Q: The target is thioredoxin domain-containing protein 17.

Target sequence: MRLQELLSEIDRNAGKNIFIYFTGSKDKDGKSWCPDCNVADPVITDCATKLPEDSVLIRCEVGDRPTWKDPNNEYRKHDKLRLTCVPTLIKWGTQQRLNDVQCGKRDLVEMLLES

Starting antibody Fv: VH: EVQLVESGGGLVQPGGSLRLSCAASGFTFSLYDMNWVRQAPGKGLEWVGEIGIELEGGTTHYAESVKGRFTISRDDSKNSLYLQMNSLKTEDTAVYYCARLGYDWGDPYDPDYYKQPWGQGTTVTVSS VL: DIVMTQTPLSLSVTPGQPASISCKSSQSLLASNGKNMLNWVLQKPGQSPQRLIYEASKRASGVPDRFSGSGSGTDFTLKISRVEAEDVGVYYCMQDYNDITFGQGTKLEIK

Predicted structure:
């Protein structure tokens, strides 16, 4: 997903509690180059099925490993994102986020999604 | 000046252990992924593994030939990279290099960003 | 693992003549950002390896312009327009798309 596509999706959900899950891109077999993303993806997917109607989770794939590791990556550079790792889960419009290890911990994911 | 200096090589028996060190200077070590590469006598280069930066979780990756036997670690406060080698085999005999390979959180406008510094190597001999 | 295959494995060249080394990867090295994650590395006799080319075609700092890289996806070439005595050594292609793997090396010698 490109940054402009993400920004458009955020605008379409104005007025909701918006959560954004940033993760490494998956291959044809559903496996990511990012080991922490493979751990977190099922946790995030399951927790997202329980969101109320006034909340949305946007899944944002940041690209393949070389694209993510490029210091000029758009998700690393954007003033409101400034990602330092994948996976990352953020509550849009706040300073609340979970880092790569925390995204694999169901209790922490549930805590953020319920904030 | 960017420098990488390996140490800790030597003669060890099969099944033994060694710990290699790599001292880094002249760059912000904590911003770069670090790698170990080896070269058996008369052979080509073989990647051993890498360790990512702590900011990205310090994730390690290993070549299949060493997985489960070798462990890469780093200490950013000492600008040091380590390779713990356990259950050594004669096929592990090589010169071991530490190297700064690939893309990292470094500044691409730093004149040293695209340099790929390698150490001088340290020799590990696994023999009966 | 991404397998890297170099040809030839040995090359003997008269000084002043061109040389060409081929590298093929078992899968595409073209990243989603449009960059080819392929490097050429030279190990001169008695020295540590040093990078010549990154992103398939970009020369590292201090590398003479007689060295050029080309190719995309799975097929890559290193060319030396005029071989000099200081160019002797072993040339490796190296991918940094996912993990790192090297080609077998091409030994360059002067006739």
């Amino acid at each position: 997903m490109r940054l402009q596509e993400l920004l458009s999706e955020i605008d379409r959900n104005a007025g909701k509690n918006i959560f954004i899950y940033f993760t490494g891109s998956k291959d044809k077999d559903g496996k990511s180059w990012c080991p922490d993303c493979n751990v977190a993806d099922p946790v995030i997917t399951d927790c997202a099925t329980k969101l109320p109607e006034d909340s949305v989770l946007i899944r944002c794939e940041v690209g393949d490993r070389p694209t993510w590791k490029d210091p000029n990556n758009e998700y690393r550079k954007h003033d409101k994102l400034r990602l330092t790792c994948v996976p990352t889960l953020i509550k849009w419009g706040t300073q609340q986020r979970l880092n790569d290890v925390q995204c694999g911990k169901r209790d922490l994911v549930e805590m953020l999604l319920e904030s | 000046e960017v420098q990488l200096v390996e140490s800790g090589g030597g003669l060890v028996q099969p099944g033994g252990s060694l710990r290699l060190s790599c001292a880094a200077s002249g760059f912000t070590f904590s911003l770069y992924d670090m790698n170990w590469v080896r070269q058996a006598p008369g052979k080509g280069l073989e990647w051993v593994g890498e360790i990512g930066i702590e900011l990205e979780g310090g994730t390690t990756h290993y070549a299949e030939s060493v997985k489960g036997r070798f462990t890469i670690s780093r200490d950013d406060s000492k600008n040091s990279l380590y390779l713990q080698m356990n259950s050594l085999k004669t096929e592990d005999t090589a010169v071991y290099y530490c190297a700064r390979l690939g893309y990292d959180w470094g500044d691409p406008y730093d004149p040293d960003y695209y340099k790929q510094p390698w150490g001088q190597g340290t020799t590990v001999t696994v023999s009966s | 693992d991404i397998v890297m295959t170099q040809t030839p494995l040995s090359l003997s060249v008269t000084p002043g003549q061109p040389a060409s080394i081929s590298c093929k990867s078992s899968q595409s090295l073209l990243a989603s950002n449009g960059k080819n994650m392929l490097n050429w590395v030279l190990q001169k006799p008695g020295q540590s390896p040093q990078r010549l080319i990154y992103e398939a075609s970009k020369r590292a700092s201090g590398v003479p312009d007689r060295f050029s890289g080309s190719g995309s996806g799975t097929d890559f070439t290193l060319k030396i327009s005029r071989v000099e005595a200081e160019d002797v050594g072993v040339y490796y292609c190296m991918q940094d798309y996912n993990d790192i793997t090297f080609g077998q090396g091409t030994k360059l010698e002067i006739k």

A: Every structure and binding effect described here is a computational prediction, not a measurement.

Q: With each chain numbered sequentially, what do VH E56V and VL A31Q do together?

A: Predicted affinity decreases sharply. In the starting design, VH E56 forms salt bridges with target K69 and R76, and VL A31 rests against target P66. The mutant cannot be placed reliably, so lost charge pairing and crowding by glutamine are only possible causes.

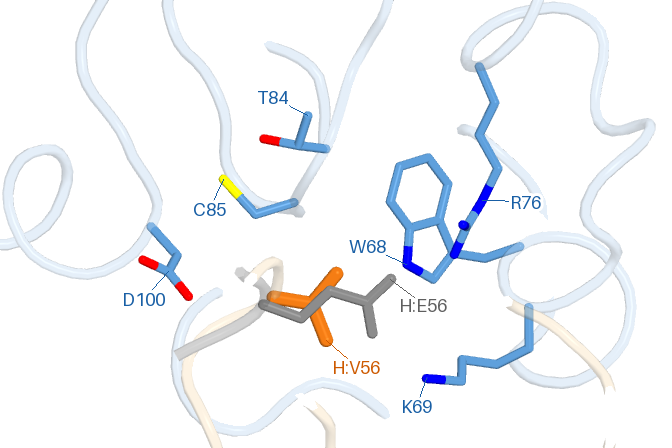
VH E56V is overlaid on the earlier pose, old side chain gray and new orange, with target residues including K69 and R76 in blue. Dashes in these pictures mark polar contacts in a single prediction; only those that persist from model to model count as bonds in the text.

Q: What about D104M with W105Q, in VH CDR3?

A: The score is about level, so the start remains the running best. Methionine, like aspartate, only grazes target K69 and P71. Glutamine gives up the tryptophan's packing against target R76, L83 and T84, which suggests that this packing contributes little.

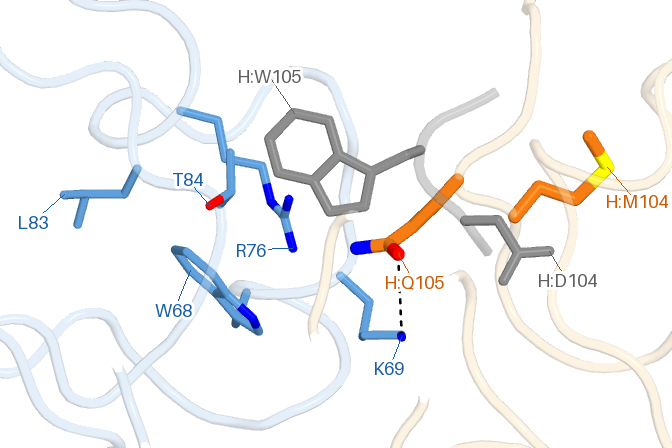
VH W105Q and D104M are shown with target W68, K69, R76, L83 and T84.

Q: How do VL S32L and Y97E fare?

A: The pair is predicted to destabilize the complex. VL S32 hydrogen-bonds to target D64 and T67, while VL Y97 bonds to D64 and lies against it and P66. The mutant's pose is uncertain, but leucine lacks a polar group and glutamate might repel target D64.

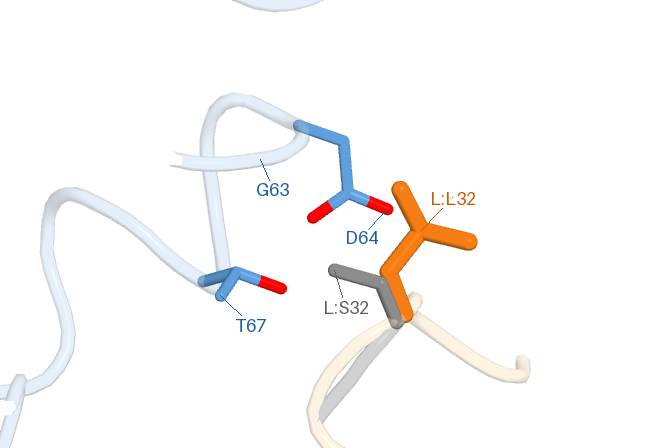
VL S32L appears beside target G63, D64 and T67.

Q: And VL A31T alone?

A: It is far inferior by the score. No dependable pose emerges, but the alanine's place against target P66 may be too tight for a branched side chain. That would also fit the mutant with glutamine here.

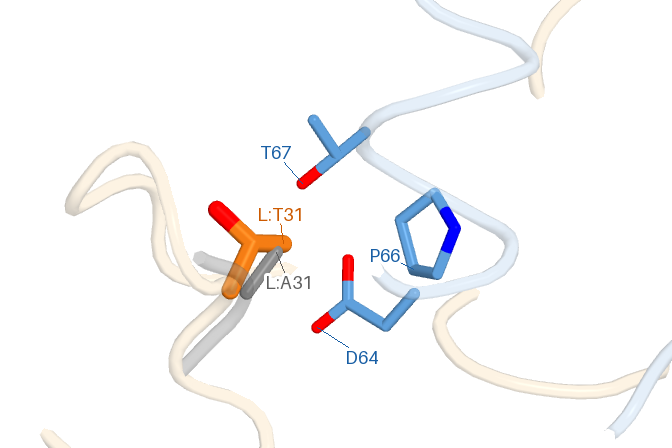
VL A31T is drawn with target D64, P66 and T67.

Q: What happens with VH G106R plus VL Y97L?

A: Predicted affinity decreases. The glycine only brushes target P71, whereas the tyrosine engages target D64 and P66. Losing its ring and hydroxyl is a plausible cause, though the binding geometry is unresolved and the arginine may contribute.

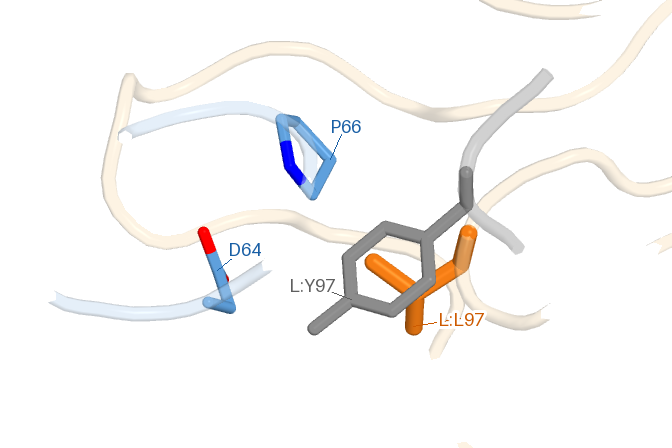
VL Y97L is shown with target D64 and P66.

Q: Does VL L30N change anything?

A: Predicted affinity is essentially unchanged. Either side chain at this CDR1 position makes only glancing contact with target D64.

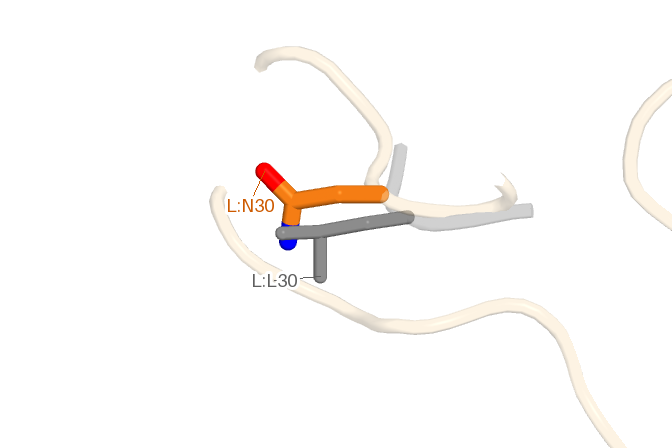
VL L30N is shown with no target residue near enough to draw.

Q: And VL D99S, in CDR3?

A: It roughly ties the running best by the score. Aspartate and serine both hardly reach target R65, so the charge seems dispensable.

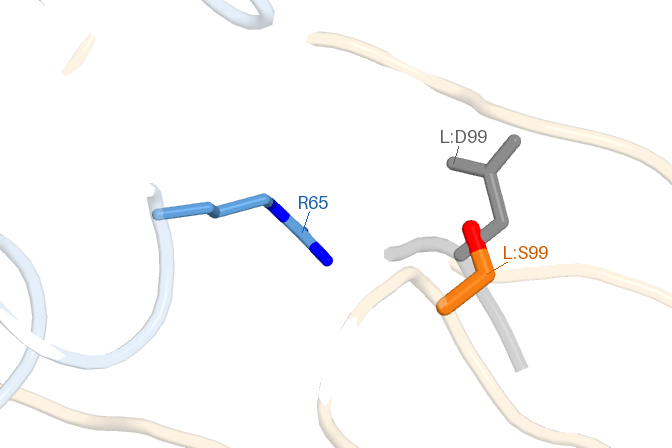
VL D99S appears with target R65.

Q: What does VH G106W do?

A: Predicted stability stays about the same. The glycine skims target P71, and the new tryptophan finds no lasting contact. Neighboring VH W105 trades packing with target R76 and T84 for P71, and VL N33 loses its packing against target T67.

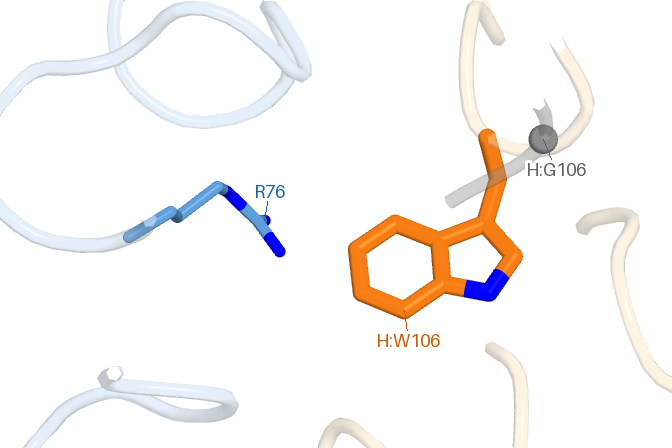
VH G106W is drawn with target R76.

Q: How about VH W105S with P108I?

A: The score hardly moves. Isoleucine takes over the proline's contact with target P71, while serine loses the packing against target R76, L83 and T84. Again the tryptophan looks replaceable.

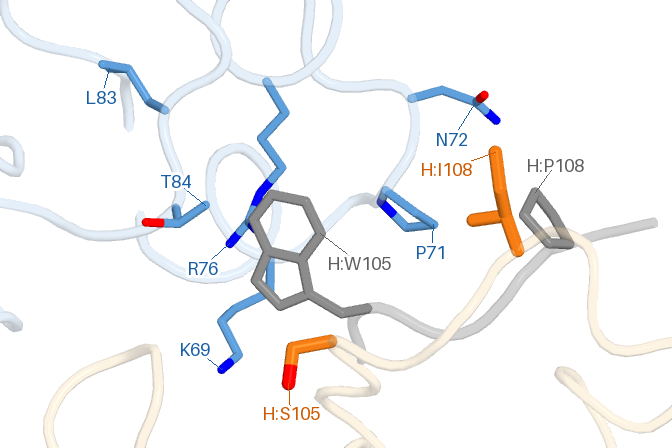
VH W105S and P108I are shown with target residues including P71, R76, L83 and T84.

Q: What comes of VL S32N?

A: Predicted affinity increases, and this mutant replaces the start as the running best. Asparagine keeps the backbone hydrogen bonds to target D64 and T67. In place of serine's side-chain bonds, it bonds to the backbone of D64 and nestles against both residues, so the longer polar group probably fits more closely.

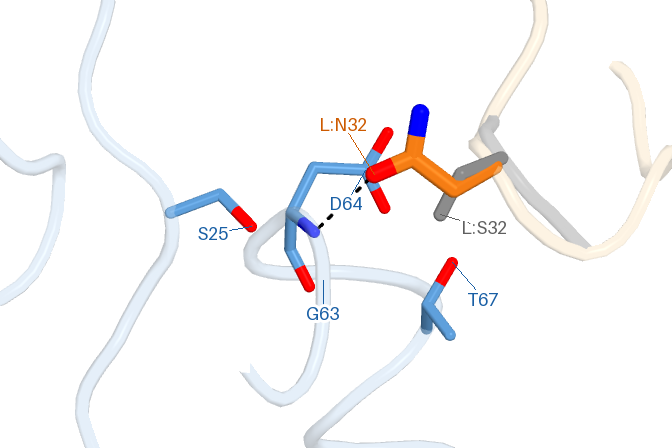
VL S32N appears with target S25, G63, D64 and T67.

Q: On that background, what do VH G52E and D104G do?

A: They are predicted to stabilize the complex, and both join the running best. Where glycine had no steady contact, VH E52 in CDR2 forms salt bridges with target R65 and K69. VH position 104 stays peripheral. The new charge pairing is the likelier cause, although neither substitution is tested alone.

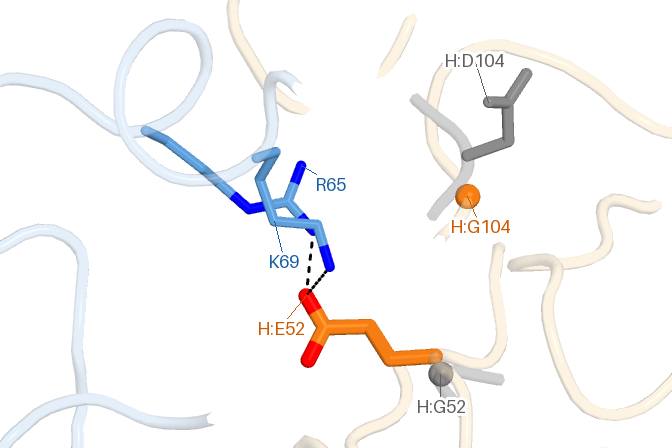
VH D104G and G52E are drawn with target R65 and K69.

Q: And VL N32E with I100P?

A: Predicted affinity holds about steady, and neither is kept. Glutamate retains the backbone bonds, adds a hydrogen bond to target S25 and lies against G63 and D64, but its charge near D64 may offset any gain. VL position 100 has no consistent target contact either way.

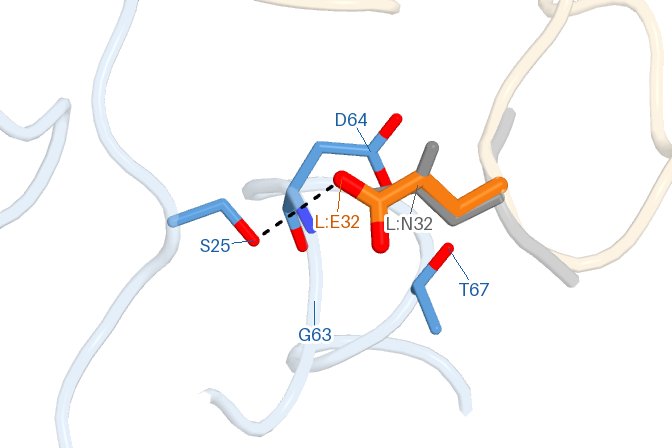
VL N32E is shown with target S25, G63, D64 and T67.

Q: What about VH D33N with VL Y97V?

A: This mutant is inferior by the score. Asparagine loses the salt bridge to target K69, and valine loses the tyrosine's hydrogen bond to target D64 and its packing with D64 and P66. VL N98 gains a backbone bond to target R65, but other contacts go, including the bridge from VH E56 to target R76. Either substitution could be responsible.

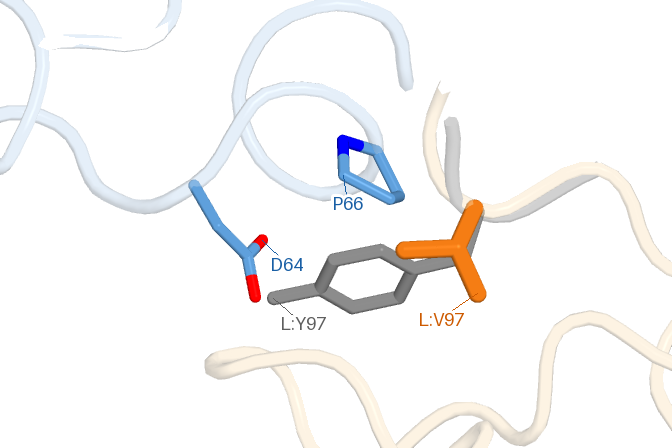
VL Y97V appears with target D64 and P66.

Q: How does VH I53V fare?

A: It is superior by the score and becomes the running best. Neither side chain contacts the target steadily, but nearby VH E56 gains a hydrogen bond to target W68. The smaller residue may let CDR2 settle differently.

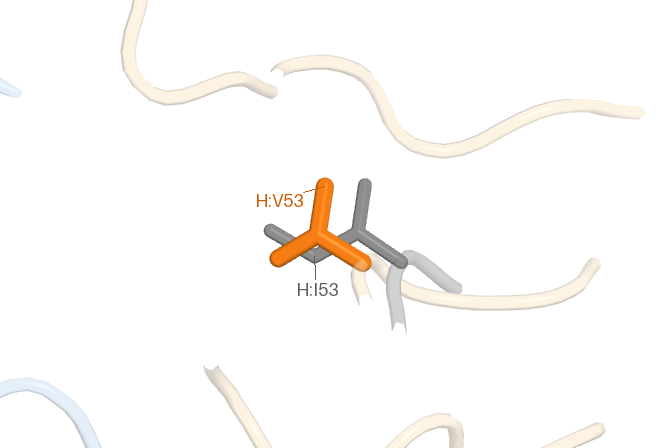
VH I53V is shown with no target residue in drawing range.

Q: What does VH Y113W do?

A: It is predicted to destabilize the complex. Both rings lie against target P71, but VH E56 loses its packing with target K69. The larger ring may shift the fit without adding a useful contact.

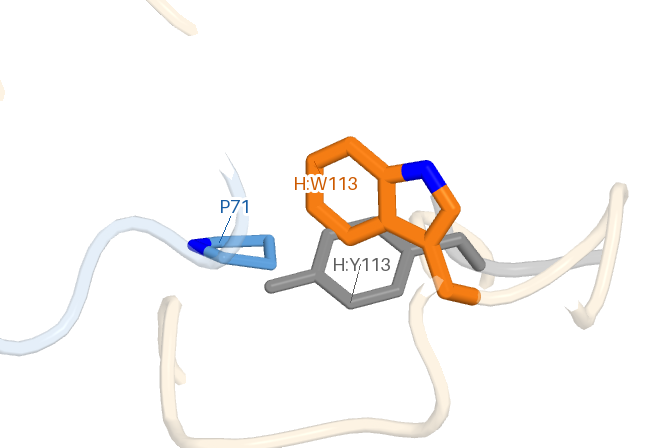
VH Y113W is drawn with target P71.

Q: And VH L55Y?

A: Predicted affinity decreases. Tyrosine meets target T84 as leucine does, but VH W105 loses its contact there, and VH E56 loses its bond to target W68 and its packing with K69. The extra bulk seems to displace its neighbors.

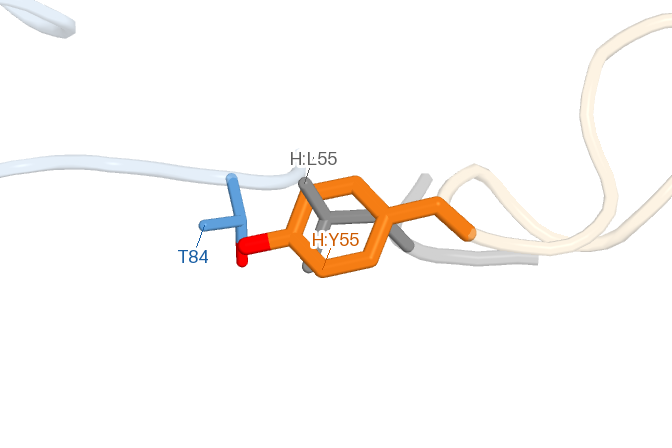
VH L55Y appears beside target T84.

Q: What happens with VL L30T?

A: By the score, it is on a par with the running best, which stays as it is. Threonine, like leucine and asparagine, scarcely reaches target D64.

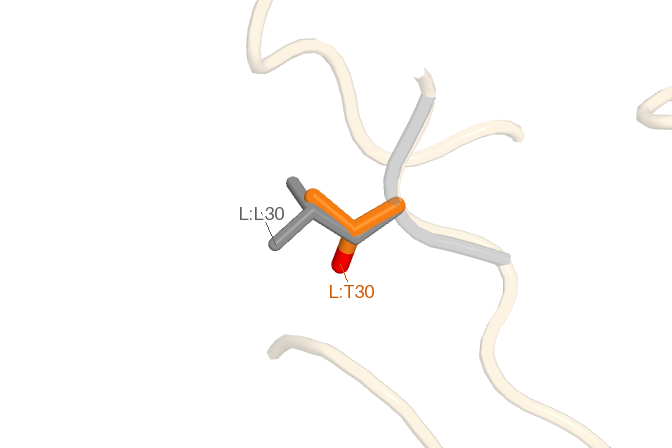
VL L30T is shown with no target residue close enough to include.

Q: Which design is best overall?

A: The one carrying VL S32N with VH G52E, I53V and D104G. It is far superior to the start by the score, and its interface is predicted with confidence.

Its sequence: VH: EVQLVESGGGLVQPGGSLRLSCAASGFTFSLYDMNWVRQAPGKGLEWVGEIEVELEGGTTHYAESVKGRFTISRDDSKNSLYLQMNSLKTEDTAVYYCARLGYGWGDPYDPDYYKQPWGQGTTVTVSS VL: DIVMTQTPLSLSVTPGQPASISCKSSQSLLANNGKNMLNWVLQKPGQSPQRLIYEASKRASGVPDRFSGSGSGTDFTLKISRVEAEDVGVYYCMQDYNDITFGQGTKLEIK

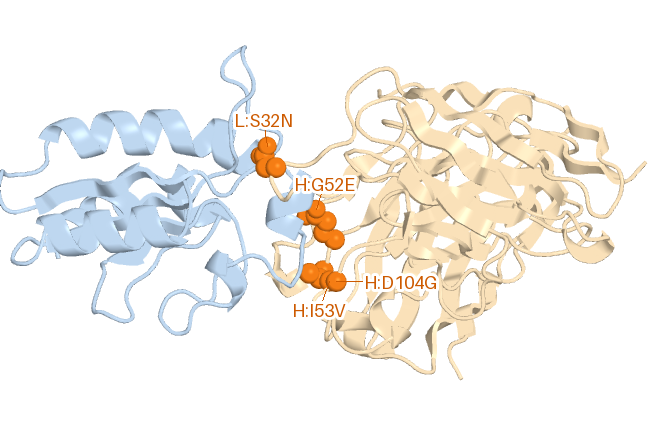
The whole final complex shows the target in pale blue, the binder in pale orange and the side chains that differ from the start as orange spheres.

Q: What does this target want from a binder?

A: The predictions favor acidic side chains around target R65 and K69, supplied by VH D33, E50, E52 and E56. They also favor a small VL A31 and an aromatic VL Y97 against target P66, and a polar residue such as asparagine at VL 32, beside target D64 and T67. VL N33 and K35 pair with target D70, and VL M37 meets P66, though these three go untested.

The predictions disfavor enlarging VL A31, VH L55 or VH Y113, and prefer valine to isoleucine at VH 53. Every mutant that replaces VL Y97, VH D33 or VH E56 is inferior by the score, although each carries a second substitution. There appears to be more freedom at VL 30 and 99 and at VH 105, 106 and 108, where the substitutions tried leave predicted affinity about the same.